Fitting a minibinder to the helical surface of a DUF86 protein

A surface that mixes oily and charged side chains poses a chemical problem: a binder must shield the nonpolar groups from water while leaving the polar ones either solvated or paired. The site here, on a DUF86 domain-containing protein from Gammaproteobacteria, was such a surface. Its helices displayed valine, isoleucine and phenylalanine alongside lysine, arginine, glutamate and asparagine. All structures and changes in binding described below were predicted by computation, and none was measured.

Target sequence: MDEQLVAQKLESLRRCIERVESRLPKNLSALLEDVDAQDIISLNLTRAVQMCVDIASHWLAEHAGATSPKTMGQTFEALATSGIIDHGLAERMRKSVGFRNVMVHNYDEVNWEIVFSICKFHLNDFKEFARVFSDMFE

The binder had 67 residues and three helices. Each mutant was made from, and compared with, the working design, meaning the best design up to that point.

Starting sequence: QNDDPGIPEEDVRGFAELGAEATAEAKVGEGLEKAIKWAEERIKGSKKFKKIYKETLEKKIKELEAQ

The predicted pose of the binder on its target:
Amino acid sequence: MDEQLVAQKLESLRRCIERVESRLPKNLSALLEDVDAQDIISLNLTRAVQMCVDIASHWLAEHAGATSPKTMGQTFEALATSGIIDHGLAERMRKSVGFRNVMVHNYDEVNWEIVFSICKFHLNDFKEFARVFSDMFE
Amino acid sequence: QNDDPGIPEEDVRGFAELGAEATAEAKVGEGLEKAIKWAEERIKGSKKFKKIYKETLEKKIKELEAQ
């Protein structure tokens, strides 16, 4: 198992979450007026989702053989089926892939009302995911 | 308005659901009627996206209020 690769991805994920938390304005109106915060938050949320997918894909490649999920979202379901994360977290992470894919495809029409709420109430999903994998390598 | 063939339905649904669940957590204290009115005025998207968002928001607020 390539512990160093996973540790690098976990550190990158931590930095992404930290950037989102540190730049998130106090309220929605402030976010709507702050294009720099919008850019930093959208970039780092997209990267956070990708880091989680990379970690999940790495684990599955080492433990599930040649069979790989076809989509980023299916990756988290495969982890839950393997008993690595609970199904509730897997479902929320799968939904975050949907969020990332919509945001990347429609970046000019991002719904910042939704992004703000996600930053306030669902960043913990990334932290919970990270904790599972960091605990594995203690 | 336009069909969006580059984004799978699963991804659009997931985005709408995650967003609505987050909004429910933010707005449960204001009550269902106000949260739905806010969503109808503020949330943009296709007719399907808005339907999924609103239905999920209602369900989640009711769940939180029942706790």
């Amino acid at each position: 198992m390539d512990e160093q690769l996973v540790a690098q991805k976990l550190e990158s994920l931590r930095r992404c979450i930290e950037r989102v938390e540190s730049r998130l304005p106090k309220n929605l109106s402030a976010l709507l007026e702050d294009v720099d915060a919008q850019d930093i938050i959208s970039l780092n949320l997209t990267r956070a989702v990708q880091m989680c997918v990379d970690i999940a894909s790495h684990w599955l490649a080492e433990h599930a053989g040649a069979t790989s999920p076809k989509t980023m979202g299916q990756t988290f379901e495969a982890l839950a089926t393997s008993g690595i994360i609970d199904h509730g977290l897997a479902e929320r992470m799968r939904k975050s892939v949907g969020f990332r894919n919509v945001m990347v495809h429609n970046y000019d029409e991002v719904n910042w009302e939704i992004v703000f709420s996600i930053c306030k109430f669902h960043l913990n999903d990334f932290k919970e995911f990270a904790r599972v994998f960091s605990d594995m390598f203690e | 308005q336009n069909d969006d063939p580059g984004i799978p339905e699963e991804d659009v649904r997931g985005f709408a659901e995650l967003g609505a669940e987050a909004t429910a957590e933010a707005k449960v204290g204001e009550g269902l009627e106000k949260a739905i009115k806010w969503a109808e005025e503020r949330i943009k998207g296709s007719k399907k996206f808005k339907k999924i968002y609103k239905e999920t928001l209602e369900k989640k607020i009711k769940e939180l209020e029942a706790q």

1. Binder Gly19 was changed to Leu, and Arg42 to Asn. Gly19, in helix 1, had grazed target Ile114 and Ile118, while Arg42, in helix 2, had formed a salt bridge with target Glu113. The mutant was expected to be a weaker binder and was set aside. It could not be placed reliably on the target. Crowding by leucine and loss of the charge pair were both plausible causes, which this mutant alone could not separate.

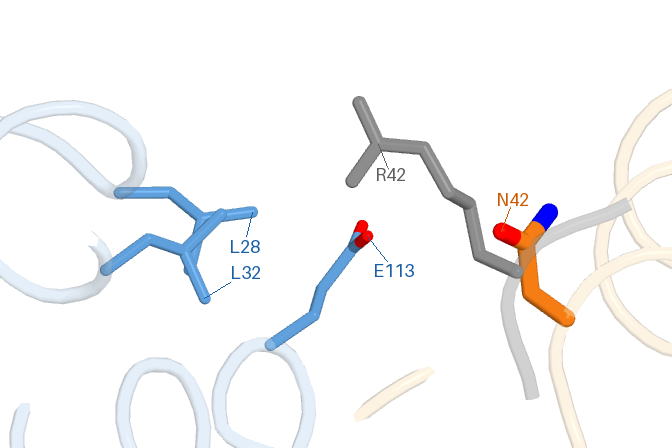
The Arg42 to Asn change, with the old side chain in gray, the new one in orange, and target Leu28, Leu32 and Glu113 in blue. The close-ups each come from a single predicted structure, whose polar contacts are dashed; the discussion ignores those that don't recur across predictions.

2. Binder Glu17, in helix 1, was changed to Arg. The glutamate had lain against target Lys95 and formed a salt bridge with it. A weaker binder was expected, so Glu17 stayed. No dependable bound structure emerged, but reversing the charge probably replaced attraction to the lysine with repulsion.

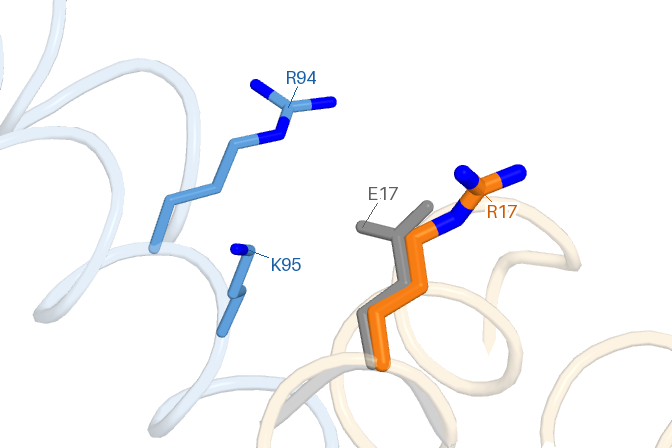
Glu17 to Arg, with target Arg94 and Lys95.

3. Binder Ala22, which rested on target Ser117 and Ile118 from helix 1, was changed to Ser. This mutant was expected to bind about as well as the working design and was not adopted. Serine kept both contacts, suggesting that there was room for a hydroxyl but little to gain from one.

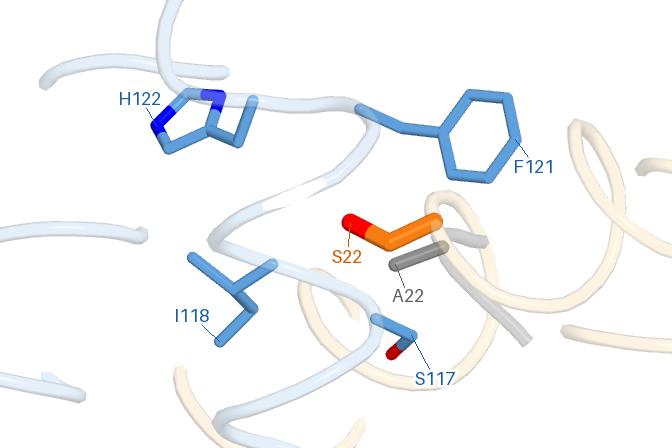
Ala22 to Ser, with target Ser117, Ile118, Phe121 and His122.

4. Binder Asp4 was changed to Pro, and Glu10 to Lys. Asp4, in the opening loop, had leaned on target His105 and hydrogen-bonded to both His105 and Asn106; Glu10, in helix 1, had only brushed target Arg94. The result was expected to be a far weaker binder and was dropped. Its position on the target was uncertain. Proline could not supply aspartate's side-chain hydrogen bonds, and lysine may have been repelled by the arginine, so either change or both could have been responsible.

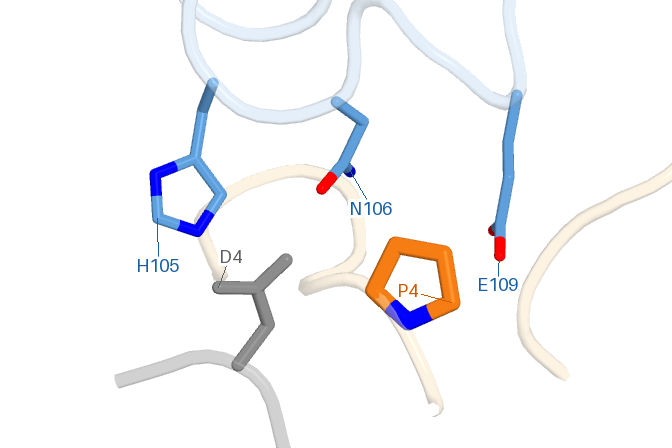
Asp4 to Pro, with the mutant laid onto the earlier design's pose near target His105, Asn106 and Glu109.

5. Binder Phe15, in helix 1, was changed to Met. Its ring had sat against target Phe99, Val102 and Ile114. Expected binding was essentially unchanged, and Phe15 was retained. Methionine reached the same three residues, so this patch seemed to need nonpolar bulk more than an aromatic ring as such.

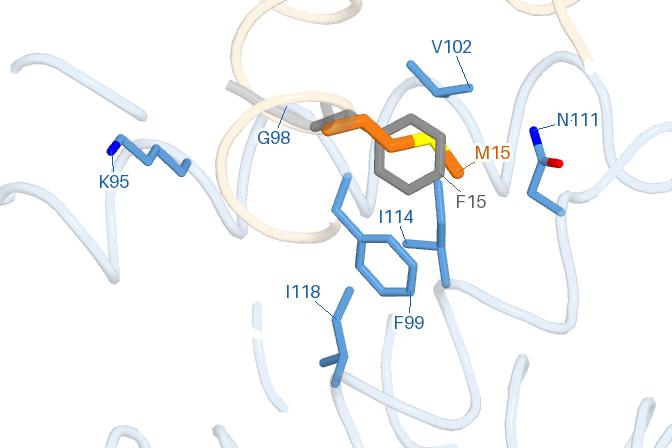
Phe15 to Met, among target residues including Phe99, Val102 and Ile114.

6. Binder Ala22 was changed to Ser, together with Arg42 to Asn. The alanine had touched target Ser117 and Ile118, and the arginine had paired with target Glu113. The mutant was expected to be a comparable binder, and neither change was kept. Ser22 held the same contacts and added a hydrogen bond to target His122, Asn42 scarcely reached Glu113, and binder Asp4 lost its hydrogen bond to target His105. Since Ser22 alone had been neutral, the salt bridge appeared dispensable, making Leu19 the likelier problem in the first mutant.

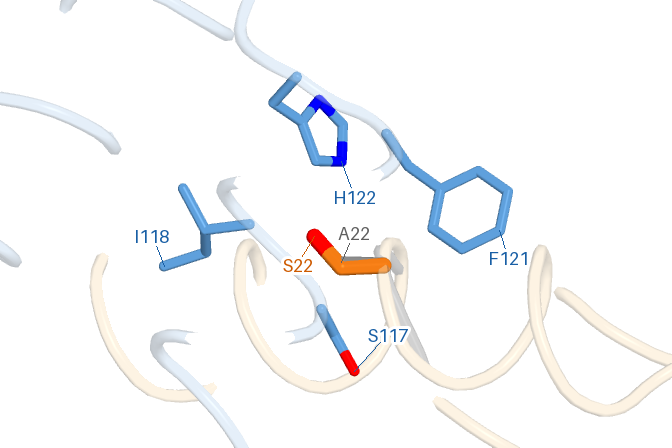
The Ala22 to Ser change of this pair, with target Ser117, Ile118, Phe121 and His122.

7. Binder Gly14, in helix 1 and in faint contact with target Lys95, was changed to Leu. Neither a stronger nor a weaker binder was expected, so glycine remained. Leucine lay across target Arg94, Lys95 and Gly98, while the hydrogen bond from binder Asp4 to target His105 disappeared. Covering flexible, charged side chains may have been worth little, or the loss may have offset the gain.

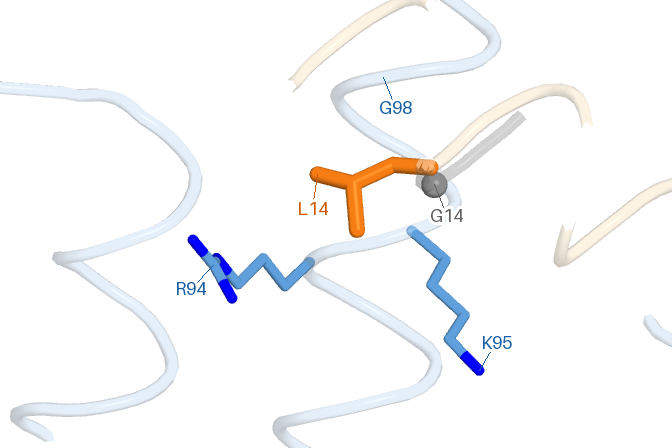
Gly14 to Leu, with target Arg94, Lys95 and Gly98.

8. Binder Tyr53, which pressed on target Ile114 from helix 3, was changed to Phe. The mutant was expected to be a stronger binder and became the working design. Phenylalanine touched the same isoleucine, so the contacts alone did not explain the gain. Possibly the tyrosine hydroxyl had been costly to bury in nonpolar surroundings.

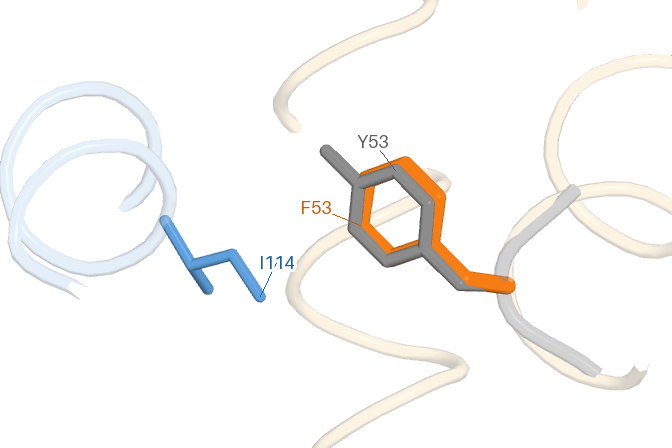
Tyr53 to Phe, beside target Ile114.

9. Binder Ile7, in the opening loop, was changed to Thr. It had nestled against target Val102 and His105. The expectation was a weaker binder, and Ile7 was kept. Threonine made no lasting contact with the target, and binder Glu17 now lay near the like charge of target Glu91. The smaller, more polar side chain probably held the loop against the target less well.

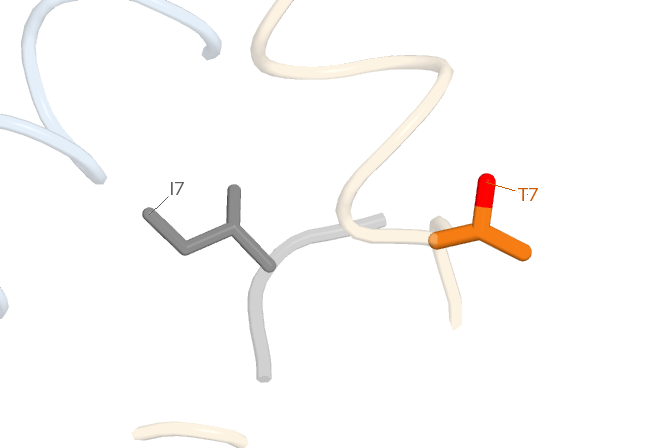
Ile7 to Thr, with the old binder laid onto the new pose and no target residue near enough to be drawn.

10. Binder Phe53, whose ring rested on target Ile114, was changed to Val. This was expected to give a weaker binder, so Phe53 stayed. Valine hardly reached the isoleucine. Contacts appeared elsewhere, from binder Ile7 to target Asn106 and from binder Phe15 to target Ile118, along with a hydrogen bond from binder Thr23 to target Ser117. These apparently failed to compensate, suggesting that position 53 needed reach as well as nonpolar character.

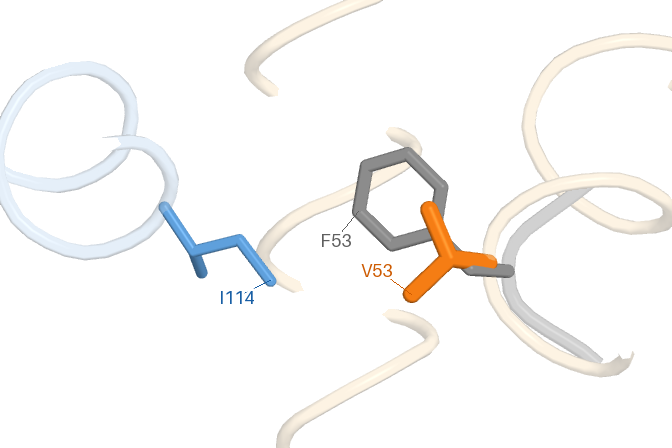
Phe53 to Val, beside target Ile114.

11. Binder Gly45, in the loop between helices 2 and 3, was changed to Phe. The glycine had made no persistent contact with the target. A stronger binder was expected, and Phe45 joined Phe53 in the working design. The ring settled against target Val102, Asn106 and Glu109. Binder Glu17 gained a salt bridge to target Arg94, and target Glu113 gained a salt bridge from binder Lys27 and a hydrogen bond from binder Trp38. A backbone hydrogen bond between binder Lys44 and target Asn111 was lost. The benefit probably came from covering more surface, perhaps helped by the new polar pairs.

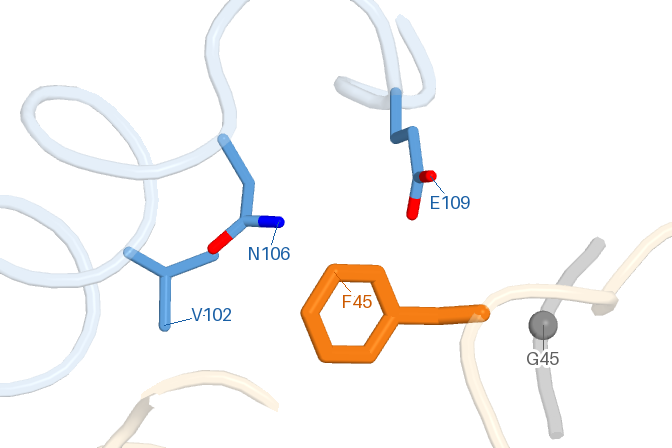
Gly45 to Phe, with target Val102, Asn106 and Glu109.

12. Binder Glu25, which lay on target Phe121 from helix 1, was changed to Leu. The mutant was expected to be a similar binder and was not taken forward. Leucine met the same ring, while the salt bridge from binder Glu17 to target Arg94 was lost. A nonpolar partner might seem better suited to phenylalanine, but glutamate's methylene groups may already have served that purpose.

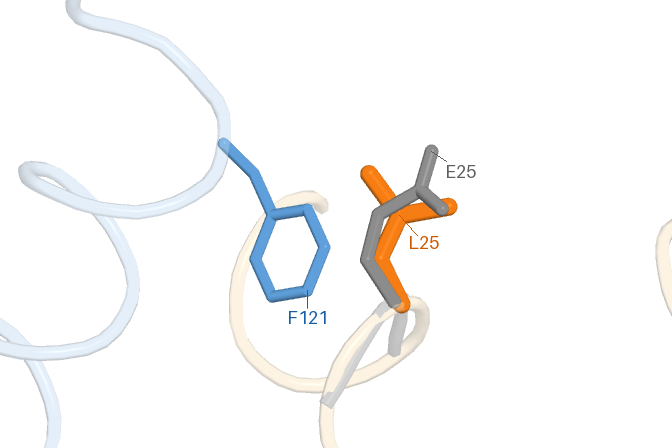
Glu25 to Leu, beside target Phe121.

13. Binder Gly19 was changed to Ala, and Ala22 to Ser. Gly19 had lightly touched target Ile114 and Ile118, and Ala22 had rested on target Ser117 and Ile118. Together the changes were expected to make a weaker binder, and both were discarded. Ala19 pressed on Ile114 and Ser22 kept the alanine's contacts, but binder Phe49 lost its hold on Ile114. Ser22 had been tolerated in an earlier background, so suspicion fell on position 19. As was plausible for leucine there, even a methyl group may have disturbed the close fit around the isoleucine.

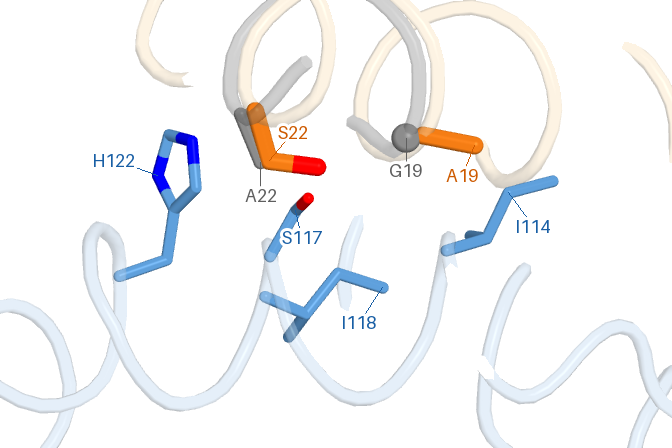
Gly19 to Ala and Ala22 to Ser, with target Ile114, Ser117, Ile118 and His122.

14. Binder Thr23, in helix 1, was changed to Tyr. The threonine had only skimmed target Ile114 and Ser117. Little difference in binding was expected, and the working design stood. Tyrosine lay against target Glu113, and binder Trp38 gained contacts with target Asn111 and Ile114, but binder Arg42 lost its salt bridge to Glu113. The larger residue seemed to rearrange the interface without improving it.

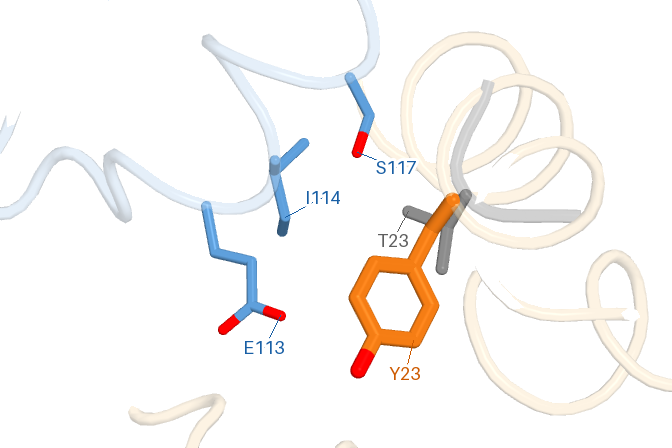
Thr23 to Tyr, with target Glu113, Ile114 and Ser117.

15. Binder Asp11 was changed to Asn, and Lys37 to Glu. Asp11, in helix 1, had touched target Gly98 and Asn101 and hydrogen-bonded to the latter; Lys37, in helix 2, had no regular partner on the target. The mutant was expected to be a weaker binder and was not kept. Asn11 preserved the aspartate's contacts and Glu37 still had no partner, so local contacts offered no explanation. Binder Lys27 did lose its salt bridge to target Glu113. Altered electrostatics may have mattered, but neither change could be singled out.

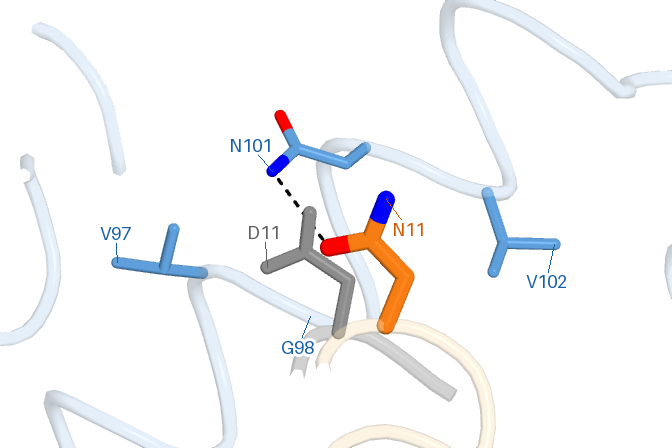
Asp11 to Asn, with target Val97, Gly98, Asn101 and Val102.

16. Binder Leu18 was changed to Phe, and Arg42 to Asn. Leu18, in helix 1, had fitted among target Lys95, Ser96, Ile118 and His122, while Arg42 had paired with target Glu113. This mutant was expected to be a stronger binder, and both changes were kept. Phe18 retained leucine's partners, reached target Phe99 as well, and made a backbone hydrogen bond with His122. Asn42 made a backbone hydrogen bond with target Asn111 in place of the salt bridge, and binder Phe15 lost contact with target Ile114. Fuller packing by the larger ring was a plausible reason, since Asn42 had brought no evident gain earlier, but Phe18 was never tested alone.

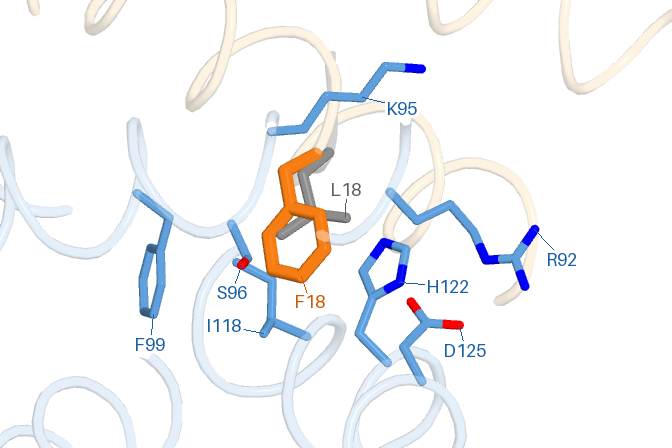
Leu18 to Phe, among target residues including Lys95, Ser96, Phe99, Ile118 and His122.

The best design overall thus carried Leu18 to Phe, Arg42 to Asn, Gly45 to Phe and Tyr53 to Phe. It was expected to be a far stronger binder than the starting design, and its interface was modelled with confidence.

Final sequence: QNDDPGIPEEDVRGFAEFGAEATAEAKVGEGLEKAIKWAEENIKFSKKFKKIFKETLEKKIKELEAQ

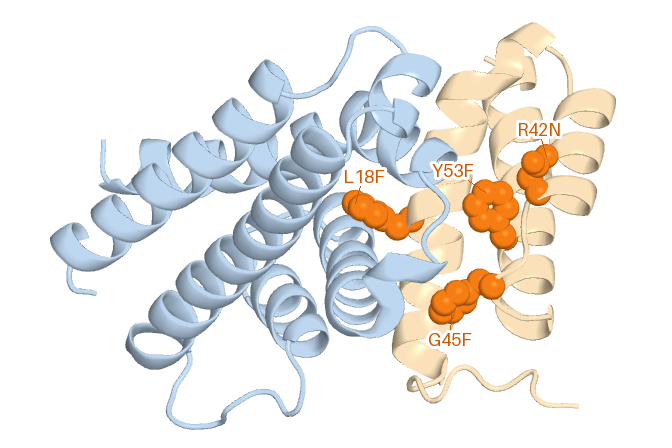
The whole final complex, with the target in pale blue, the binder in pale orange, and side chains that differ from the start as orange spheres.

The predictions favored large nonpolar side chains over the target's Phe99, Val102, Ile114 and Ile118. Binder Phe18, in the company of Asn42, spanned Phe99 and Ile118, while Phe45 covered Val102 from the loop. Binder Ile43, Phe49 and Phe53 gathered around Ile114, with phenylalanine preferred at position 53 to both the more polar tyrosine and the shorter valine. Binder position 15 accepted either phenylalanine or methionine. Where helix 1 ran close to the target, the predictions were consistent with small residues: glycine at 19, and alanine or serine at 22. Extra bulk or nonpolar character at binder positions 14, 23 and 25 brought no predicted benefit.

Around this core, the favored design set binder Glu17 and Glu21 against target Arg94 and Lys95, binder Asp11 against target Asn101, and binder Lys27 and Trp38 against target Glu113, with no need for arginine at position 42. The predictions argued against a positive charge at binder position 17 and against threonine in place of Ile7, although the opening loop was not among the final design's main contacts. With less certainty, because the changes came in pairs, they also argued against enlarging binder Gly19, combining Pro4 with Lys10, or combining Asn11 with Glu37.